Designing a nanobody against a bacterial polymerase beta nucleotidyltransferase domain

The site posed a problem of mixed chemistry: a helix displaying a phenylalanine and several leucines lay beside a strand and loops carrying aspartates and a lysine. A binder had to cover the greasy surface while accommodating charged groups that are costly to take out of water. The target was a bacterial polymerase beta nucleotidyltransferase domain-containing protein, possibly just one domain of it, and the binder was a nanobody.

Target sequence: MTVKLEYKEQLILIIHKYLPMATIYLFGSRARGDHSSTSDIDLAVDAGAPIAFSLLLKILSEIDGSTIPMKVDVVDMNSASEAIKESIKREGIIWTK

Starting nanobody: QVQLQESGGGLVQAGGSLRLSCAASGRTSSIVLMGWFRQAPGKEREFVAAILSRSGSTKYVDSVKGRFTISRDNSKNTVYLEMNSLKPEDTAVYYCGAILSYRNIGIDEESFDYWGQGTQVTVSS

Backbone model:
Amino acid sequence: MTVKLEYKEQLILIIHKYLPMATIYLFGSRARGDHSSTSDIDLAVDAGAPIAFSLLLKILSEIDGSTIPMKVDVVDMNSASEAIKESIKREGIIWTK
Amino acid sequence: QVQLQESGGGLVQAGGSLRLSCAASGRTSSIVLMGWFRQAPGKEREFVAAILSRSGSTKYVDSVKGRFTISRDNSKNTVYLEMNSLKPEDTAVYYCGAILSYRNIGIDEESFDYWGQGTQVTVSS
């Protein structure tokens, strides 16, 4: 399994608290299926426009304060490099429909 | 503990370019954000640019947008500030800073856990 349901639900709740309309993608090793149970969780967030830097920091801070035991990284899709965008297009798993 | 060492400062004519480097050592794997501040004589230290270590997302103060670029090397132990189209008002001591935890993360001076000693940038007219 890529991410435990309870962690996925918690992460969506935290992100949608600040960005209620944002699309969230899982990418990286957990999306590829070559991860371990301790691998980082890599998320990409598409809010339709670049996310204010201060807001991204608040989201990262709130996730850090959660009970999720592995590291979670959040990338702003609209500010990401072309390499990261291509990785998400290739291997991303949409979490929010 | 983290130690930060800036380099690359100097005297340059207006319109010129400089590249500042900040080498981090010690427990560098804990660094979540690195940034540059500057301080002109008689003024408070002001934010210039920051980069998140994992995602590479950046933030700039408006007065340097389009002229300055913050970046990291592949090892993620060194950050750079590439400064182009320099103006006399960019004259300052430039400080590198690091944040080691997402808890209370921010771009205010008090959010940073470690600072370098600073490097002088002087832009002559």

All structures and binding effects here were predicted by computer, and none was measured at the bench. Numbering runs sequentially along each chain, without an antibody scheme, and residues belong to the nanobody unless marked as the target's.

In the starting design, the first lead, L33 of CDR1, L52, S57 and K59 of CDR2, and I107 of CDR3 surrounded target F53. Further along the helix, I105 met target L57, Y102 lay against target L60 and D64, and R103 formed a salt bridge with that aspartate. R54 paired with target D40 and D42, and S55 rested on target V75.

1. The CDR3 replacements I105->F and G106->L made a far poorer predicted binder. I105 had rested on target L57, which G106 only grazed. The mutant could not be placed reliably, so crowding by the two larger side chains was only a plausible explanation.

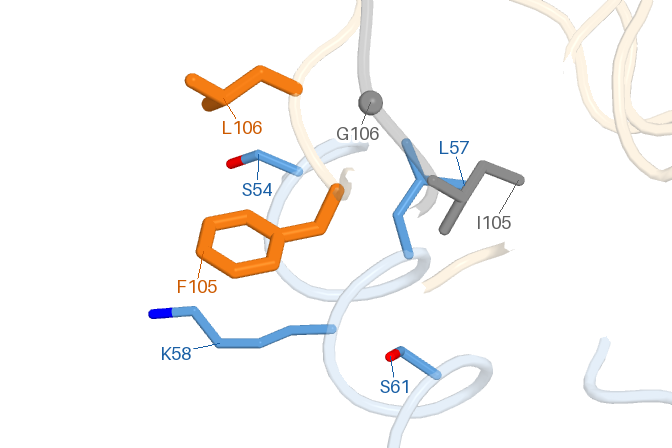
I105->F and G106->L near target S54, L57, K58 and S61, with old side chains gray, new ones orange and target residues blue. Only one of the repeated predictions is pictured each time, with dashes for its possible hydrogen bonds; the text counts only contacts that most of the models share.

2. With L52->A in CDR2 and G106->V in CDR3, predicted binding was much weaker, and no dependable pose emerged. L52 had spanned target F53, L56 and L57. Alanine may have left a hollow there, or valine may have strained the loop beside target L57.

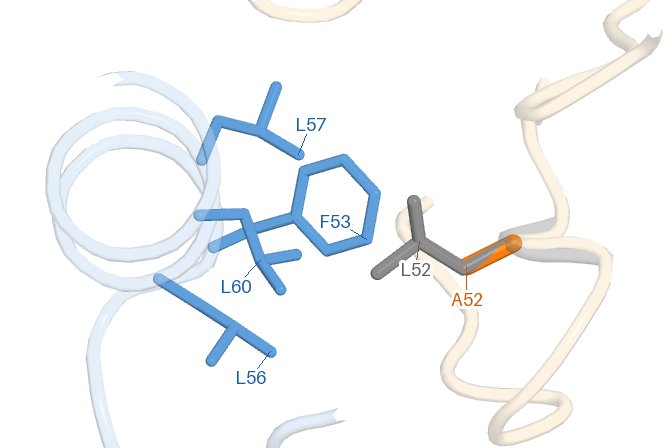
L52->A, overlaid on the earlier pose, with target F53, L56, L57 and L60.

3. Combining S57->D in CDR2 with G106->D and I107->T in CDR3 greatly weakened predicted binding. The nanobody adopted a different pose: position 57 left target F53 for target K71, while positions 106 and 107 lost steady contact with the helix. Two new carboxylates probably suited that nonpolar surface badly.

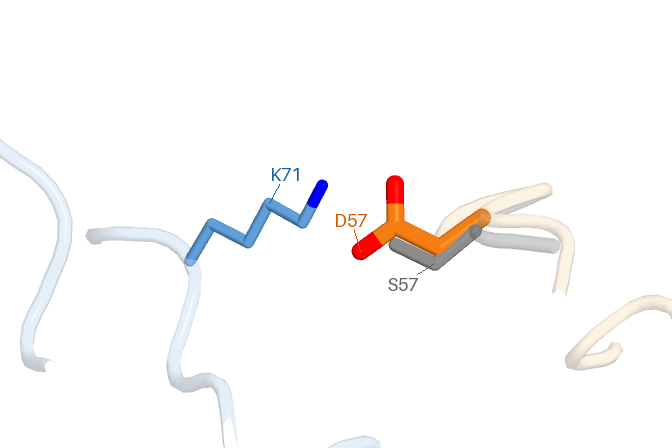
S57->D beside target K71, with the old binder superimposed on the new pose.

4. The mutant carrying T58->F and K59->W in CDR2 and Y102->S in CDR3 was a much poorer predicted binder. Its placement was uncertain. It added two bulky rings near target F53 and removed the ring that had covered target L60 and D64, and either change could have been responsible.

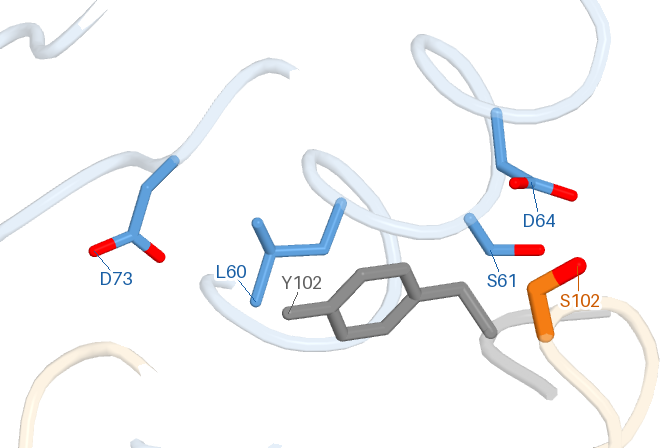
Y102->S, overlaid on the earlier pose, with target L60, S61, D64 and D73.

5. T58->S and K59->G in CDR2, with I105->M in CDR3, gave stronger predicted binding, and this mutant became the current lead. M105 kept the contact with target L57, reached target L60 and made a backbone hydrogen bond to target S61. Position 58 still only brushed target F53, as G59 now did, while A50 came against that ring, perhaps because removing the lysine allowed a closer approach. R54 gained target K71 and I107 gained target S54. In exchange, L52 lost target L56, R54 its salt bridge to target D42, and S55 its packing on target V75. No single replacement could be credited.

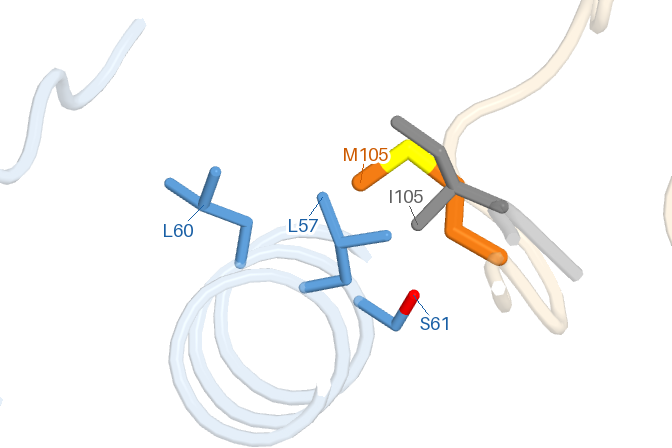
I105->M with target L57, L60 and S61.

6. L52->I and the reversion M105->I produced a better predicted binder, and both were carried forward. I52 held target F53 and L57, and I105 lay against target L57 and S61. Both positions gave up target L60, and position 105 lost its hydrogen bond, so the contacts did not readily explain the gain. The stiffer, beta-branched side chains may simply have fitted better.

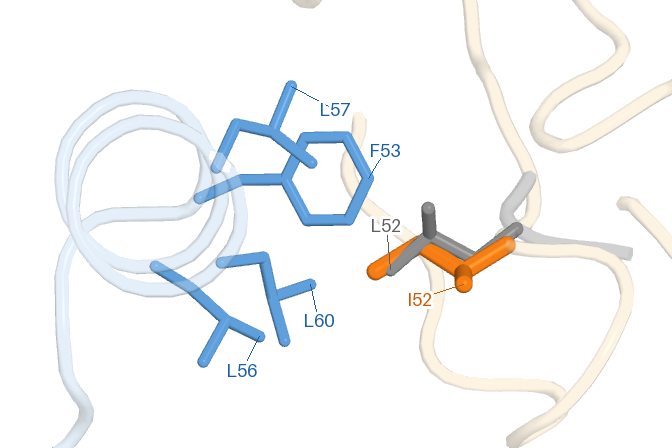
L52->I with target F53, L56, L57 and L60.

7. Predicted binding was far weaker after A50->K in CDR2 and Y102->H in CDR3. No trustworthy complex was obtained. A50 had sat against target F53, where a long, charged side chain would probably fit poorly, and histidine offered less nonpolar surface than tyrosine for target L60.

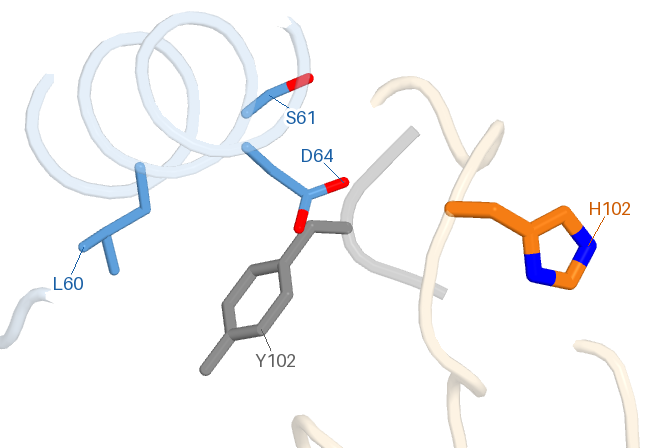
Y102->H, overlaid on the earlier pose, with target L60, S61 and D64.

8. S58->Q with Y102->F yielded a poorer predicted binder. Phenylalanine preserved tyrosine's packing on target L60 and D64 and its backbone hydrogen bond to target S61, while glutamine, like serine, only skimmed target F53. These unchanged contacts left the loss unexplained.

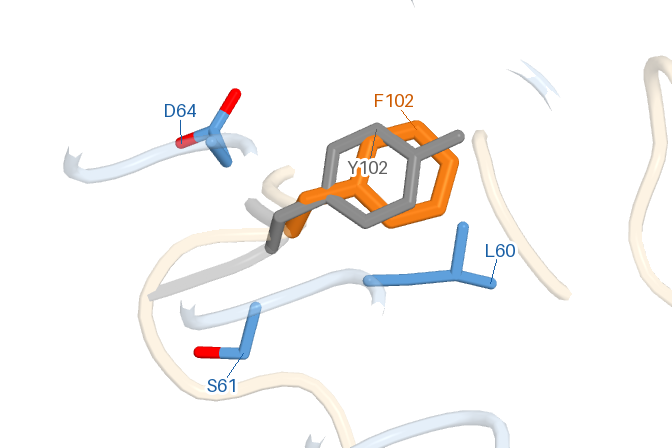
Y102->F with target L60, S61 and D64.

9. The adjacent CDR2 replacements S58->G and G59->A made predicted binding much weaker. Position 58 stayed marginal, and A59 now pressed on target F53, which glycine had hardly reached. The added methyl may have hindered seating on the ring, or glycine at 58 may have loosened the backbone.

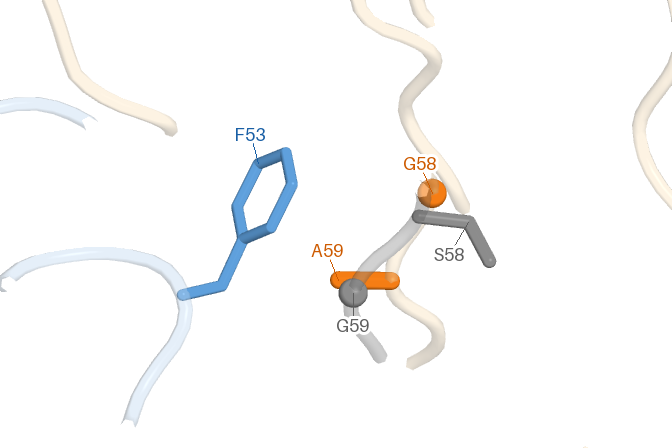
S58->G and G59->A beside target F53.

10. A50->W and R54->M in CDR2, together with R103->H in CDR3, gave a far poorer predicted binder. It had no reliable pose. In the current lead, R54 formed salt bridges with target D40 and D73, which methionine could not supply, and tryptophan was probably too large for alanine's place against target F53. R103 had bonded to target S61 through backbone, making its replacement harder to interpret.

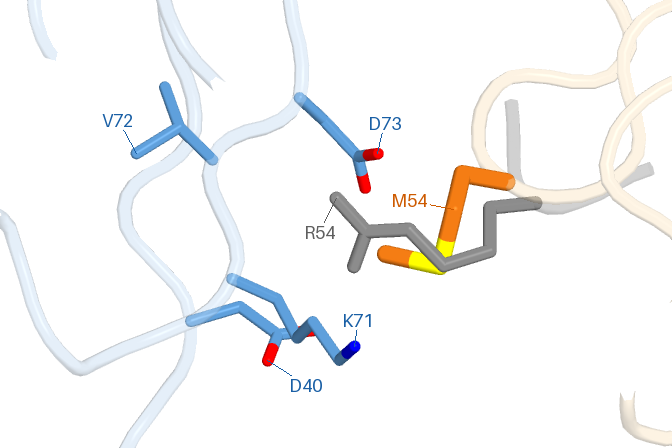
R54->M, overlaid on the earlier pose, with target D40, K71, V72 and D73.

11. With S55->T and S58->T in CDR2, predicted binding was stronger, and the mutant took over as the current lead. S55 had scarcely reached target V75, whereas T55 packed against both target D73 and V75. Position 58 remained at the fringe of target F53. Threonine's extra methyl at 55 was thus the likelier contributor, although neither replacement was tested alone.

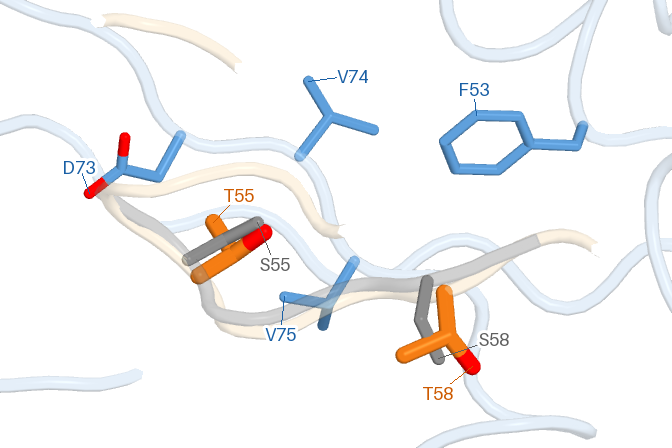
S55->T and S58->T with target F53, D73, V74 and V75.

12. R54->N, T55->K and G106->I together left a much poorer predicted binder. N54 hydrogen-bonded to target D73 but lacked arginine's salt bridges. K55 reached target F27, V75 and I84 and paired with target D42. In CDR3, I106 made no lasting contact, I107 gained target L57, and both R103 and I105 lost target S61. The new contacts apparently failed to repay those surrendered.

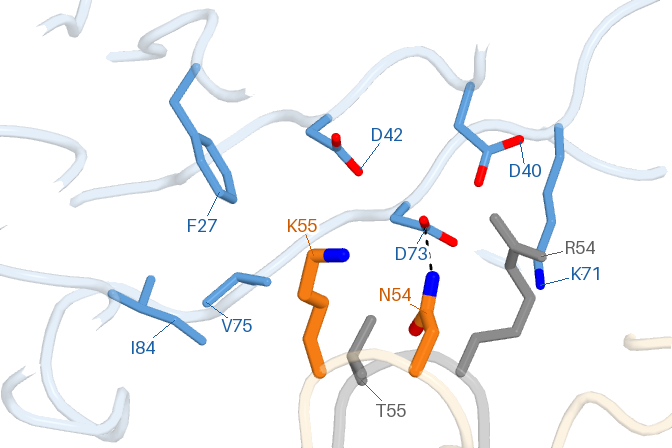
R54->N and T55->K among target F27, D40, D42, K71, D73, V75 and I84.

13. Predicted binding became far weaker with G59->K in CDR2 and L100->D in CDR3. The restored lysine lay on target F53, while A50 lost that ring, L33 lost target L57 and R103 lost its hydrogen bond to target S61. This fitted the idea that a side chain at 59 held the helix away. Position 100 had no persistent target contact in either form, but aspartate could have disturbed the loop from within.

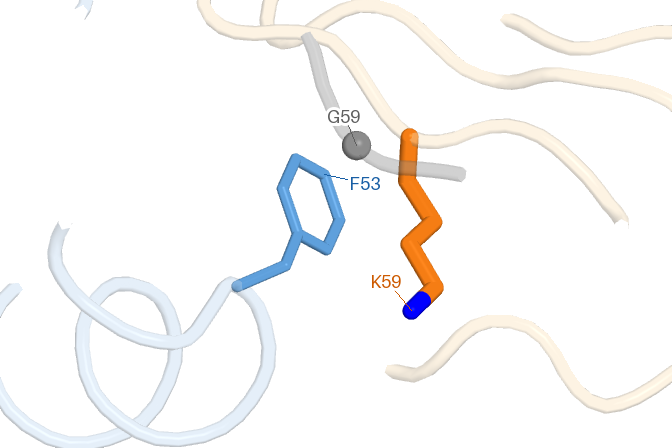
G59->K beside target F53.

14. Pairing G59->A with I107->M resulted in a poorer predicted binder. Methionine kept isoleucine's contacts with target F53 and S54, A59 again pressed on target F53, and I105 lost its packing against target S61. Suspicion fell once more on the methyl at 59, though methionine could not be cleared.

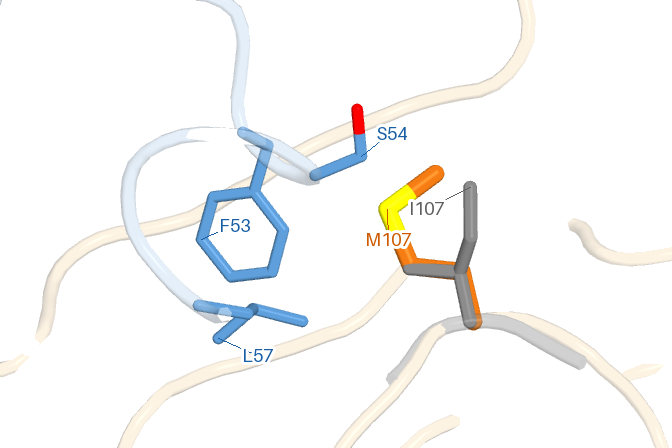
I107->M with target F53, S54 and L57.

15. R54->Q, G59->D and I107->K led to much weaker predicted binding. Q54 traded arginine's salt bridges for a hydrogen bond to the backbone of target V74, while D59 and K107 put charged residues against target F53, probably at a cost in hydration. The packing also shifted: I52 and T55 gained target L56 and S57 gained target F53, but L33, A50 and T55 lost target L57, F53 and D73, respectively.

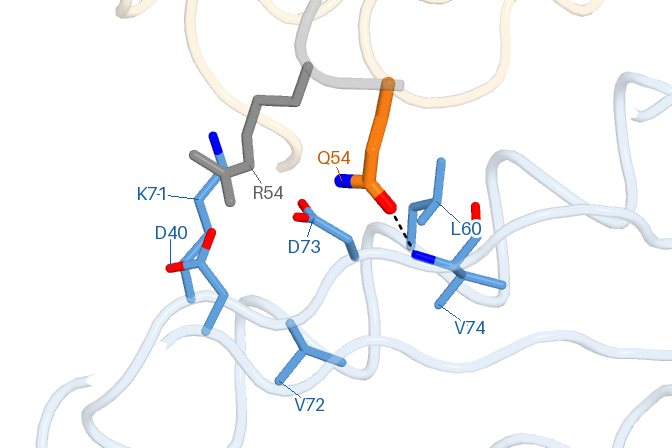
R54->Q with target D40, L60, K71, V72, D73 and V74.

16. The mutant with A50->Y and G106->A was a far poorer predicted binder. It could not be positioned with confidence. Both replacements enlarged small residues facing the helix, at target F53 and L57 respectively, so lack of room was a reasonable inference.

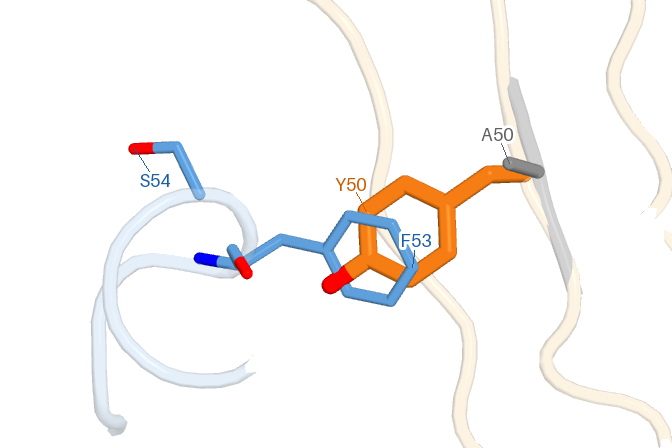
A50->Y, overlaid on the earlier pose, with target F53 and S54.

17. After I52->L and I107->T, predicted binding was essentially unchanged, and the current lead was retained. L52 kept target F53 and L57 and added target L60, while T107 kept target F53 but lost target S54. Either both replacements were tolerated or their effects cancelled.

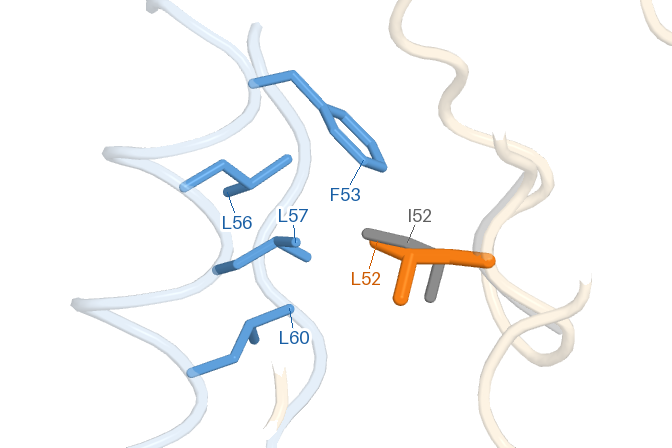
I52->L with target F53, L56, L57 and L60.

The best design was mutant 11, a far better predicted binder than the start, with a confidently modelled interface. Since positions 58 and 105 had reverted, its net replacements were L52->I, S55->T and K59->G, all in CDR2.

Final nanobody: QVQLQESGGGLVQAGGSLRLSCAASGRTSSIVLMGWFRQAPGKEREFVAAIISRTGSTGYVDSVKGRFTISRDNSKNTVYLEMNSLKPEDTAVYYCGAILSYRNIGIDEESFDYWGQGTQVTVSS

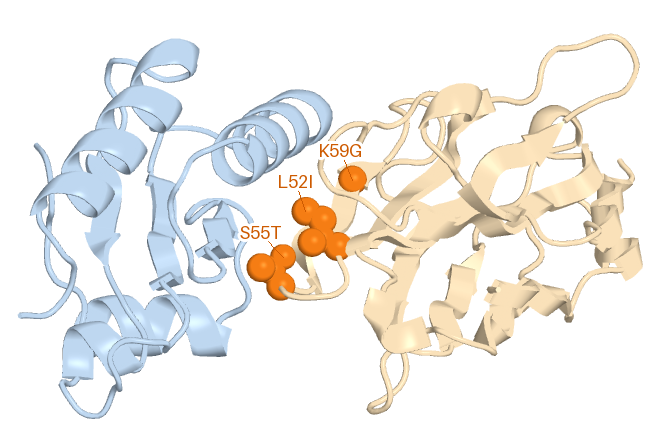
The whole final complex, with the target pale blue, the binder pale orange and side chains that differ from the start as orange spheres.

The predictions favored a compact aliphatic surface around target F53 and L57, built from L33, A50, I52, I105 and I107, with leucine at 52 and threonine at 107 acceptable as a pair. Further along the helix they favored tyrosine at 102 over target L60 and D64, with backbone hydrogen bonds from positions 102 and 103 to target S61. On the strand side they preferred arginine at 54 to pair with target D40 and D73, and threonine at 55 against target D73 and V75.

Small residues seemed to matter just as much. Every mutant that enlarged A50, G59 or G106 was a poorer predicted binder, as was every one that removed R54 or introduced charge beside target F53. Because replacements always came in groups, these preferences remained inferences, but the predictions favored keeping bulk and charge away from the target's phenylalanine and placing a positive side chain at its aspartates.